Mutating a nanobody against a Lichtheimia molybdopterin synthase sulfur carrier subunit

Target, the molybdopterin synthase sulfur carrier subunit from Lichtheimia: MSVQVLYFAGAHDITHIKSEEIAIPPSQSAWTLEALINQLVQKYGDELAKLFEQCMFAVNMEAIDKENTRHVILKPGDEIGIIPPVSGG

Starting binder, a nanobody of 122 residues: QVQLQESGGGLVQAGGSLRLSCAASGTIGSIKVAGWYRQAPGKERELVAGILIAPYIKYADSVKGRFTISRDNAKNTVYLQMNSLKPEDTAVYYCAVSTRPYGIRPKYFDYWGQGTQVTVSS

The predicted pose of the binder on its target:
């Protein structure tokens, strides 16, 4: 069981892939968007962590406020968008 | 004031194609979110395709591989190319746009068209 993470714009420049599937940890009954974000930072390092300060995150194409990431429970099949700021505006 | 006008609907045989256009008139800023919804008789309005921020696009499962959403920001126009049409695609199709990237659910759209009928005969 997994979720799919999509990397747009500058996020793709850091990961060098447009998307990846990330397995839901079998020992967690409630895996949050915050936990996923922290896992990605561990995987890709400080460059991604810095980008995440400016990113919009979406779950199933709905934008999630950064203070709410710890409250969003991820489910199998969820799609997470990593969307850096749109340049020019 | 901004007005959305859909065009390109009509009657088509199964297996055929249609291209819907949705032109924004008036002064509108940069479109961030665009979508096509449809409503068949006796059913609730459903998302067909949406663009949250290019190139982040979602399609309903029933139309993947057959429909393509696109937009031309220079013309403030949103398109839906519909190929391999089936009778179950029969519905009124609505375009919607927003200049804010909050999501593709109906409540996030600032502007809606009046709808265009698509009828697919068997």
């Amino acid at each position: 069981m997994s979720v799919q993470v999509l990397y747009f714009a500058g996020a793709h420049d850091i990961t060098h892939i447009k998307s990846e599937e990330i397995a839901i940890p079998p020992s967690q009954s409630a895996w949050t968007l915050e936990a996923l974000i922290n896992q990605l930072v561990q995987k890709y390092g400080d460059e991604l962590a810095k980008l995440f300060e400016q990113c919009m995150f979406a779950v199933n194409m709905e934008a999630i406020d950064k203070e709410n990431t710890r409250h969003v429970i991820l489910k199998p099949g969820d799609e997470i968008g990593i969307i850096p700021p749109v340049s020019g505006g | 004031q901004v007005q959305l006008q859909e065009s390109g609907g009509g009657l088509v045989q199964a297996g055929g194609s249609l291209r819907l256009s949705c032109a924004a008139s008036g002064t509108i800023g940069s479109i961030k979110v665009a979508g096509w919804y449809r409503q068949a008789p006796g059913k609730e309005r459903e998302l067909v395709a949406g663009i949250l921020i290019a190139p982040y696009i979602k399609y309903a499962d029933s139309v993947k591989g057959r429909f393509t959403i696109s937009r031309d920001n220079a013309k403030n126009t949103v398109y839906l190319q519909m190929n391999s049409l089936k009778p179950e695609d029969t519905a009124v199709y609505y375009c919607a746009v927003s200049t804010r990237p909050y999501g593709i659910r109906p409540k996030y759209f600032d502007y809606w068209g009046q709808g265009t009928q698509v009828t697919v005969s068997s």

The site combined a largely hydrophobic patch of target strands (L6, F8, M56, A58 and E79 through I83) with a loop carrying M61, E62 and A63. The binder's CDR2 lay against the patch and M61, while its CDR3 ran along the loop. Residues are numbered sequentially along each chain, without an antibody numbering scheme.

All structures and effects on binding were computed, and none was tested experimentally. Each step mutated the template, meaning the best design up to that point, and was compared with it.

Step 1. The binder received I57N/I104V. I57 in CDR2 had only grazed target M61, whereas I104 in CDR3 had packed against it. Predicted binding was reduced. No reliable binding pose emerged. Both mutations removed hydrophobic surface near the methionine, which may have weakened its packing, but their effects could not be separated.

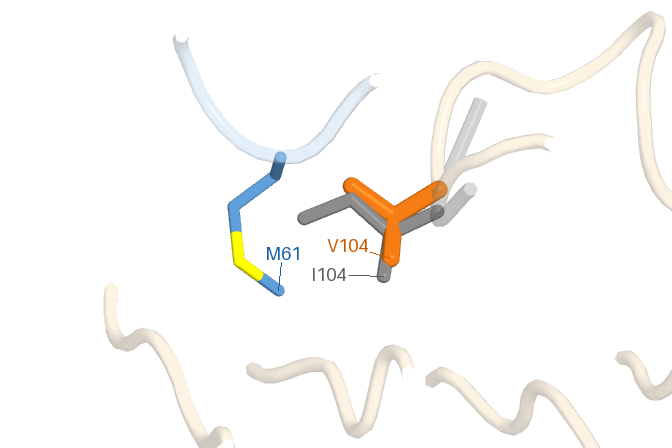
I104V beside target M61, with the old side chain gray, the new one orange and the target's residues blue. Only one of the repeated predictions is pictured each time, with dashes for its possible hydrogen bonds; the text counts only contacts that most of the models share.

Step 2. The next change was Y56N/R105W. Binder Y56 had packed against target L6, F8, M61, E79, G81 and I83 and hydrogen-bonded to E79, while binder R105 had formed a salt bridge with target E62. The predicted outcome was a decline. The complex could not be modeled confidently. Asparagine probably covered too little of the patch, and tryptophan offered the glutamate no positive charge.

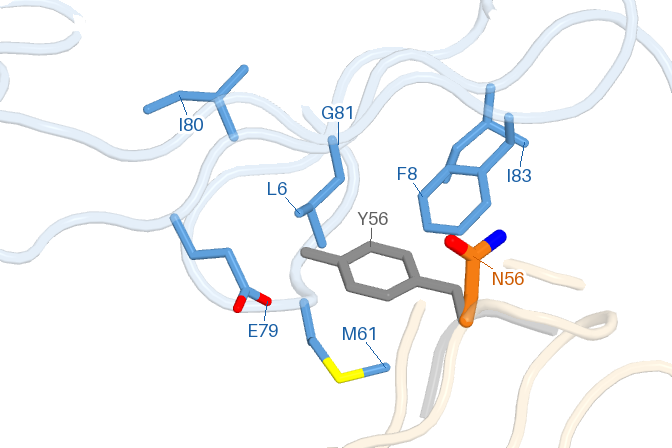
Y56N overlaid on the template's pose, among target residues including L6, F8, M61 and E79.

Step 3. P101V/Y102K altered CDR3, where P101 had brushed target M56 and A63, and Y102 had made a backbone-to-backbone hydrogen bond with A63. The pair was predicted to be beneficial and became the template. V101 now packed against target M56, and K102 kept the backbone bond, which needs no particular side chain. The added hydrophobic contact plausibly helped, although valine was not tested alone.

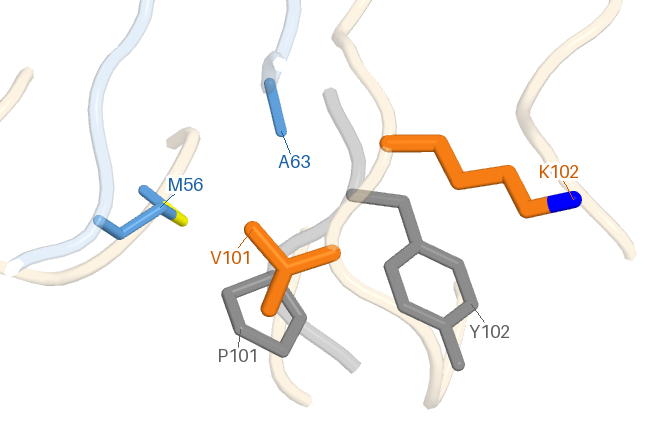
P101V and Y102K with target M56 and A63.

Step 4. A54P replaced a CDR2 alanine that had no consistent contact with the target. It produced equivalent binding in the model and was not kept. Proline made no steady contact either, and the loop apparently accommodated its rigid ring.

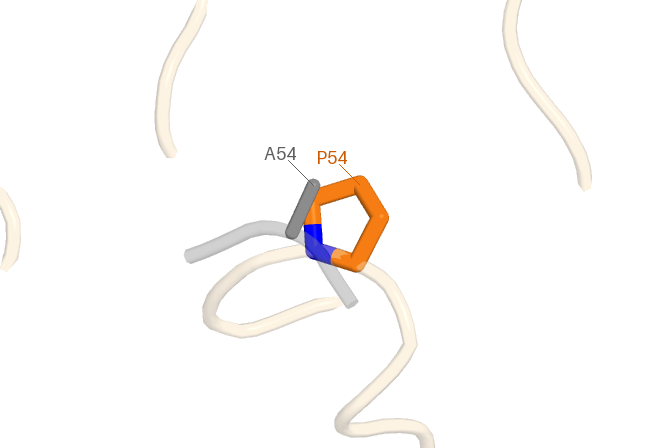
A54P, with no target residue near enough to show.

Step 5. K102R/G103Y changed the binder residue bonded to the backbone of target A63 and the adjacent glycine, which had lightly touched target M61 and E62. Predicted binding was greatly reduced. No dependable pose was found. Arginine preserved the charge, so suspicion fell mainly on tyrosine, which may have been too bulky where the two backbones approached.

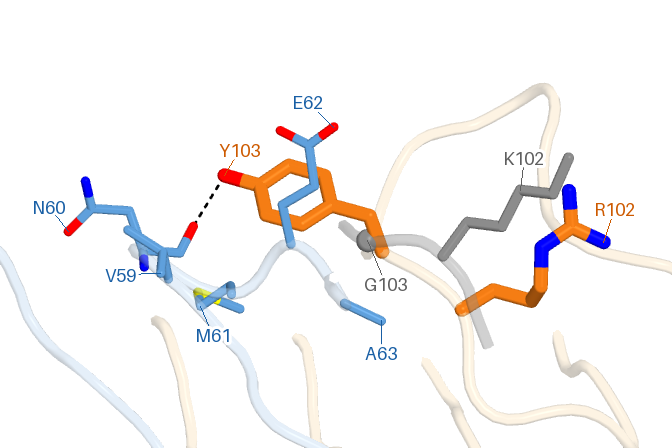
K102R and G103Y along target residues V59 to A63.

Step 6. R105K/Y108D changed two binder partners of target E62: R105 had supplied the salt bridge, and Y108 a hydrogen bond and packing. The predicted outcome was essentially no change, and the template stayed. K105 packed against E62, and the backbones of K105 and I104 hydrogen-bonded to it, while D108 brought a like charge close. The new bonds may have offset that repulsion and the lost salt bridge.

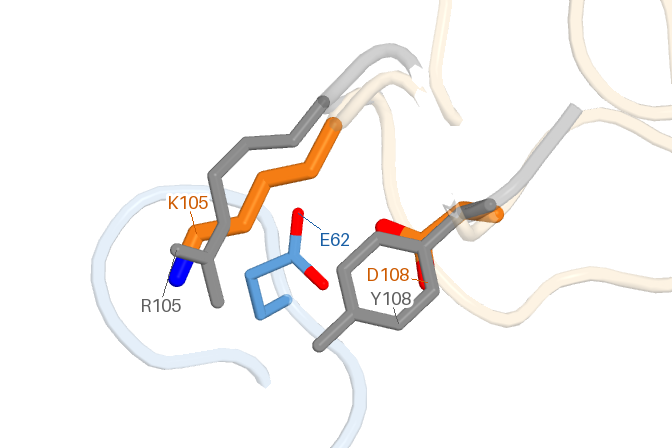
R105K and Y108D around target E62.

Step 7. Y56L/I57L/R105K replaced the binder's tyrosine on the strand patch, the isoleucine grazing target M61 and the arginine paired with target E62. The combination was predicted to be detrimental. L56 packed against only target F8 and M61, L57 still grazed M61, and K105 scarcely reached E62. Binder I53 gained packing on target M56, but this presumably could not make up for the thinner contacts elsewhere.

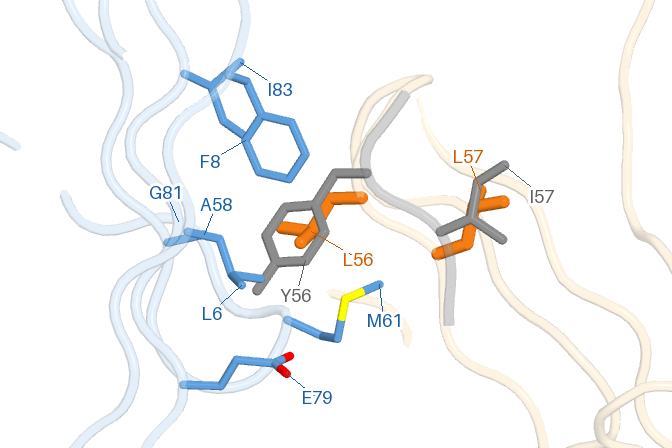
Y56L and I57L near target residues including F8, M61 and E79.

Step 8. G50Y/I53R/V101S changed binder residues that had, respectively, skimmed target M61, packed on target I83 and packed on target M56. It produced looser predicted binding. The nanobody adopted a different pose, with Y50 against target A63, R53 against target I83 and V86, and S101 hydrogen-bonded to target K66 and the backbone of target E53. These new contacts apparently did not repay the loss of the earlier fit.

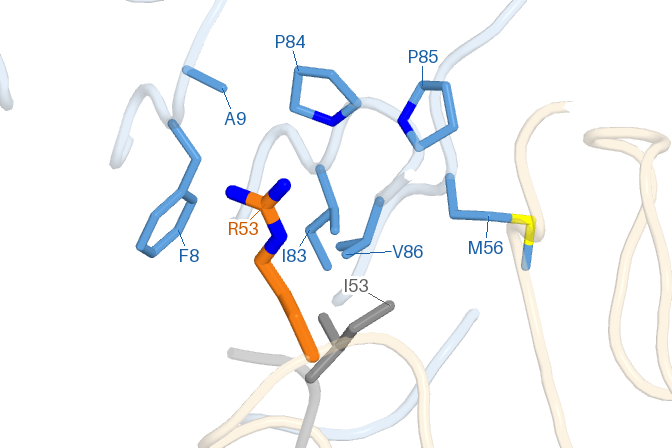
I53R among target residues including F8, I83 and V86.

Step 9. Y56D/Y108F removed the binder's ring from the strand patch and the hydroxyl from its tyrosine bonded to target E62. Predicted binding fell sharply. The model gave no trustworthy pose. Aspartate was the likelier cause, since it would put a small, charged group on hydrophobic surface and close to the negative target E79.

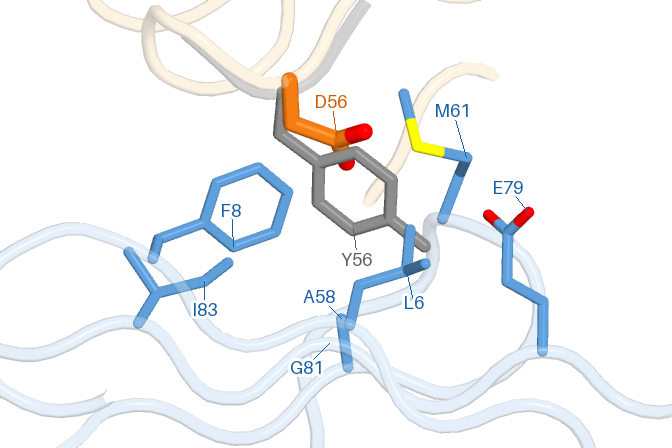
Y56D overlaid on the template's pose, near target residues including F8, M61 and E79.

Step 10. The binder was given K102M/R105E, at the backbone link to target A63 and the salt bridge to target E62. The predicted outcome was a steep decline. No convincing complex formed in the model. The pair removed two positive charges and set a glutamate opposite E62, so repulsion was a reasonable, though unisolated, explanation.

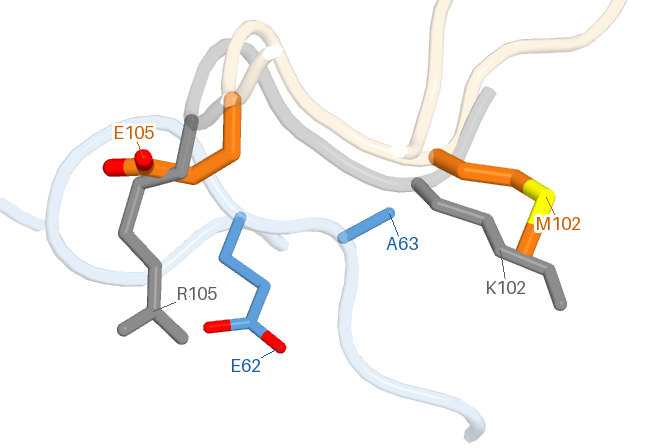
K102M and R105E beside target E62 and A63.

Step 11. I53W/K102F put aromatic rings where binder I53 had packed on target I83 and binder K102 had bonded to the backbone of target A63. This was predicted to be strongly detrimental. The binder's placement became uncertain. Position 102 had held tyrosine at the start, so crowding by the tryptophan seemed the more plausible reason.

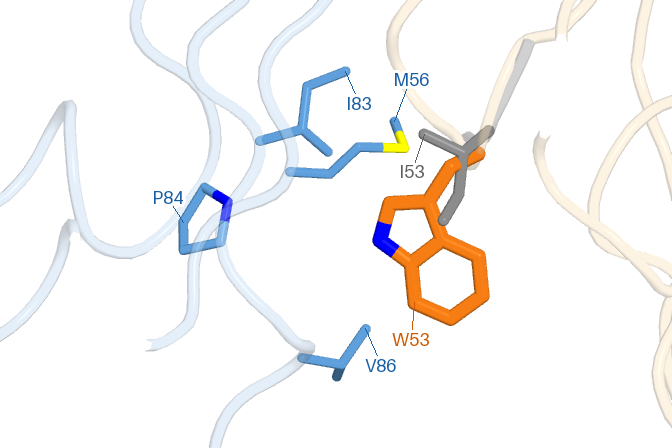
I53W with target M56, I83, P84 and V86.

Step 12. Y56W alone enlarged the binder ring that had spanned the strand patch and hydrogen-bonded to target E79. It produced tighter predicted binding and entered the template. W56 gave up target I83 but added A58 and N60, retaining the other contacts and a hydrogen bond to E79. Binder I53 also gained packing on target F8. The broader indole ring probably covered this hydrophobic surface more fully.

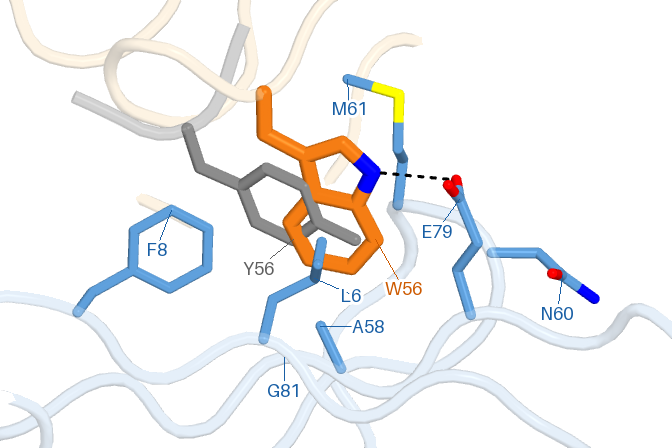
Y56W among target L6, F8, A58, N60, M61, E79 and G81.

Step 13. G50V/G103P replaced two binder glycines, both in slight contact with target M61 and the latter also with E62. Predicted binding was much reduced. No pose could be assigned with confidence. Glycine takes little room and permits unusual backbone angles, and either position may have depended on those properties.

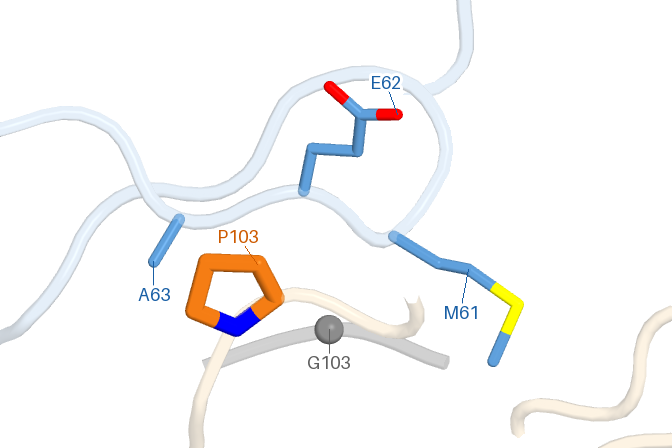
G103P beside target M61, E62 and A63.

Step 14. K107E reversed the charge of a CDR3 residue with no lasting target contact. The predicted outcome was no appreciable change, so the template kept lysine. E107 also stayed clear of the target, suggesting that charge mattered little here.

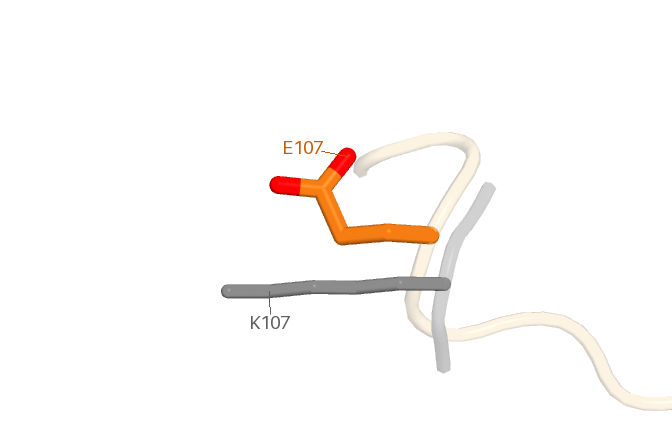
K107E, with no target residue in drawing range.

Step 15. W56F/S98G shrank the binder's main ring on the patch and removed a CDR3 serine that had no steady target contact. The pair was predicted to be highly detrimental. It yielded no credible pose. Phenylalanine offers less surface and no hydrogen-bond donor, but glycine could also have loosened CDR3.

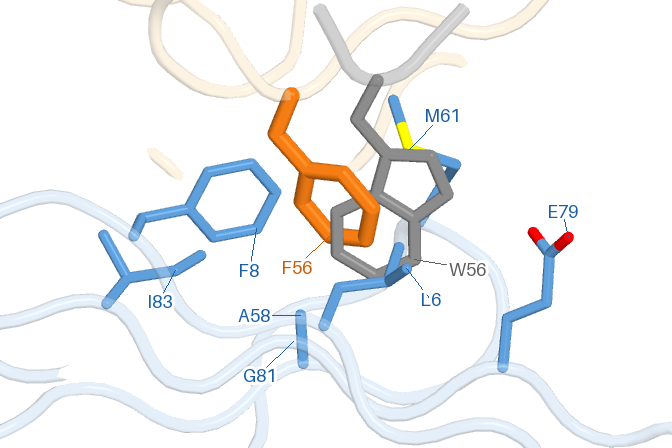
W56F near target residues including L6, F8, M61 and E79.

Step 16. V33T/P106E changed one residue in CDR1 and one in CDR3, neither in regular contact with the target. It produced tighter binding in the model, and both mutations were carried forward. Neither new residue made a steady contact, so the contacts did not explain the gain.

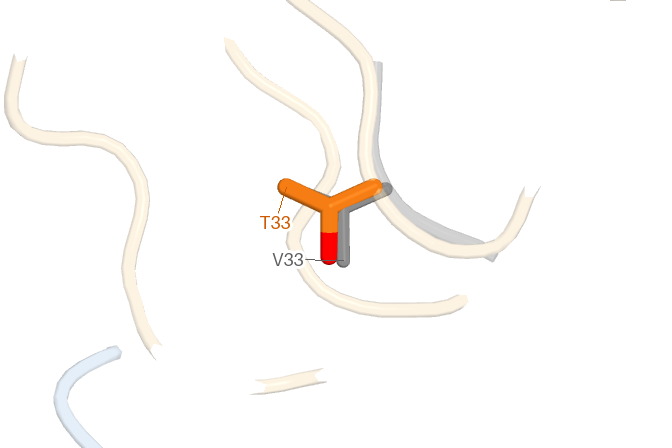
V33T, with no target residue close enough to appear.

Step 17. A54P/P55D/K107E came next. In this template, binder A54 had grazed target F8, P55 had packed against it, and K107 had made no steady contact. Predicted binding improved, and all three mutations joined the template. P54 and D55 only brushed F8, and E107 remained out of contact. Binder W56 gained target I83 while losing N60 and E79, including the hydrogen bond. A54P and K107E had each been neutral on earlier templates, pointing to P55D or the combination, perhaps through a reshaped CDR2.

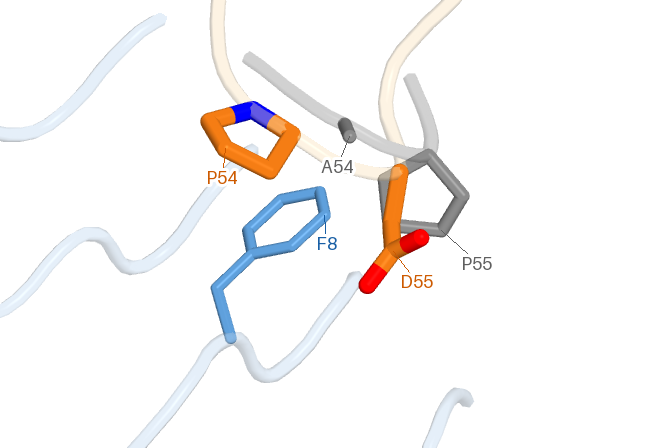
A54P and P55D beside target F8.

Step 18. I53T/P54S made two CDR2 positions polar. I53 had packed on target F8 and I83, and P54 had lightly touched F8. The predicted outcome was a decline. T53 kept both partners and S54 made no steady contact, while binder D55 packed on F8 and W56 regained target N60 and its bond to E79. Those gains may have been outweighed by threonine's smaller hydrophobic surface or the loss of proline's rigidity.

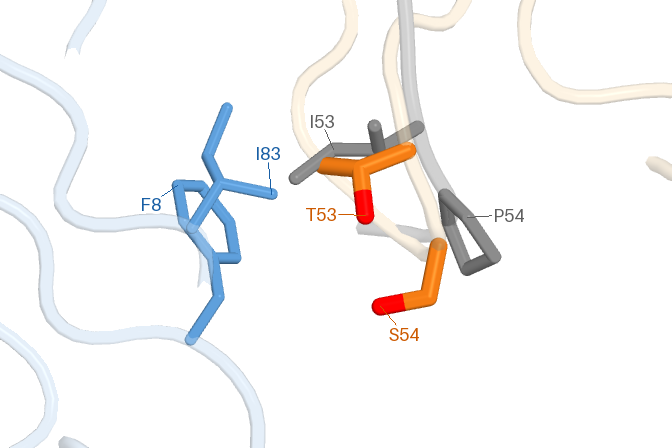
I53T and P54S with target F8 and I83.

Step 19. V101T/Y108F changed the binder valine on target M56 and the tyrosine that had packed against and hydrogen-bonded to target E62. The pair was predicted to be roughly neutral and was not adopted. T101 still packed on M56, probably because it resembles valine in shape, and F108 kept the packing without the hydrogen bond, which seemed dispensable.

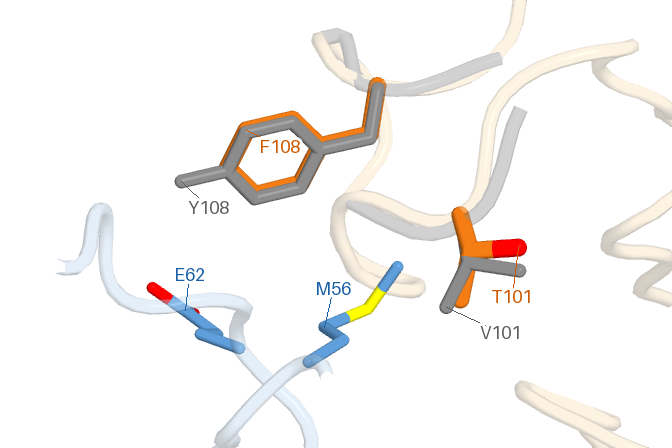
V101T and Y108F with target M56 and E62.

The best design was the template from step 17, carrying V33T/A54P/P55D/Y56W/P101V/Y102K/P106E/K107E. It had a confidently modeled interface and was predicted to bind far better than the starting nanobody.

Final sequence: QVQLQESGGGLVQAGGSLRLSCAASGTIGSIKTAGWYRQAPGKERELVAGILIPDWIKYADSVKGRFTISRDNAKNTVYLQMNSLKPEDTAVYYCAVSTRVKGIREEYFDYWGQGTQVTVSS

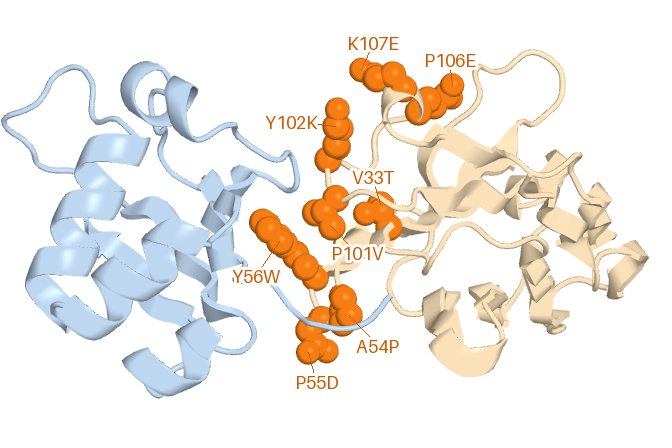
The final complex, with the target pale blue, the binder pale orange and side chains that differ from the start as orange spheres.

The predictions favored, above all, a large aromatic at binder position 56, with tryptophan covering target L6, F8, A58, M61, G81 and I83. Its hydrogen bond to target E79 appeared optional. Around it, they favored hydrophobic packing from binder I53 on target F8 and I83, from L52, K58 and I104 on target M61, and from a small branched residue at 101 on target M56. Along the target loop, the favored design joined the backbone of binder 102 to A63 and met E62 with R105 and Y108, although lysine at 105 and substitutions at 108 were tolerated in some combinations.

The predictions disfavored designs with a residue smaller than tyrosine at binder position 56, a replacement for I53, a glutamate at 105, or a substitute for G50 or G103. Each of those mutations came with others, so these cautions remain inferences.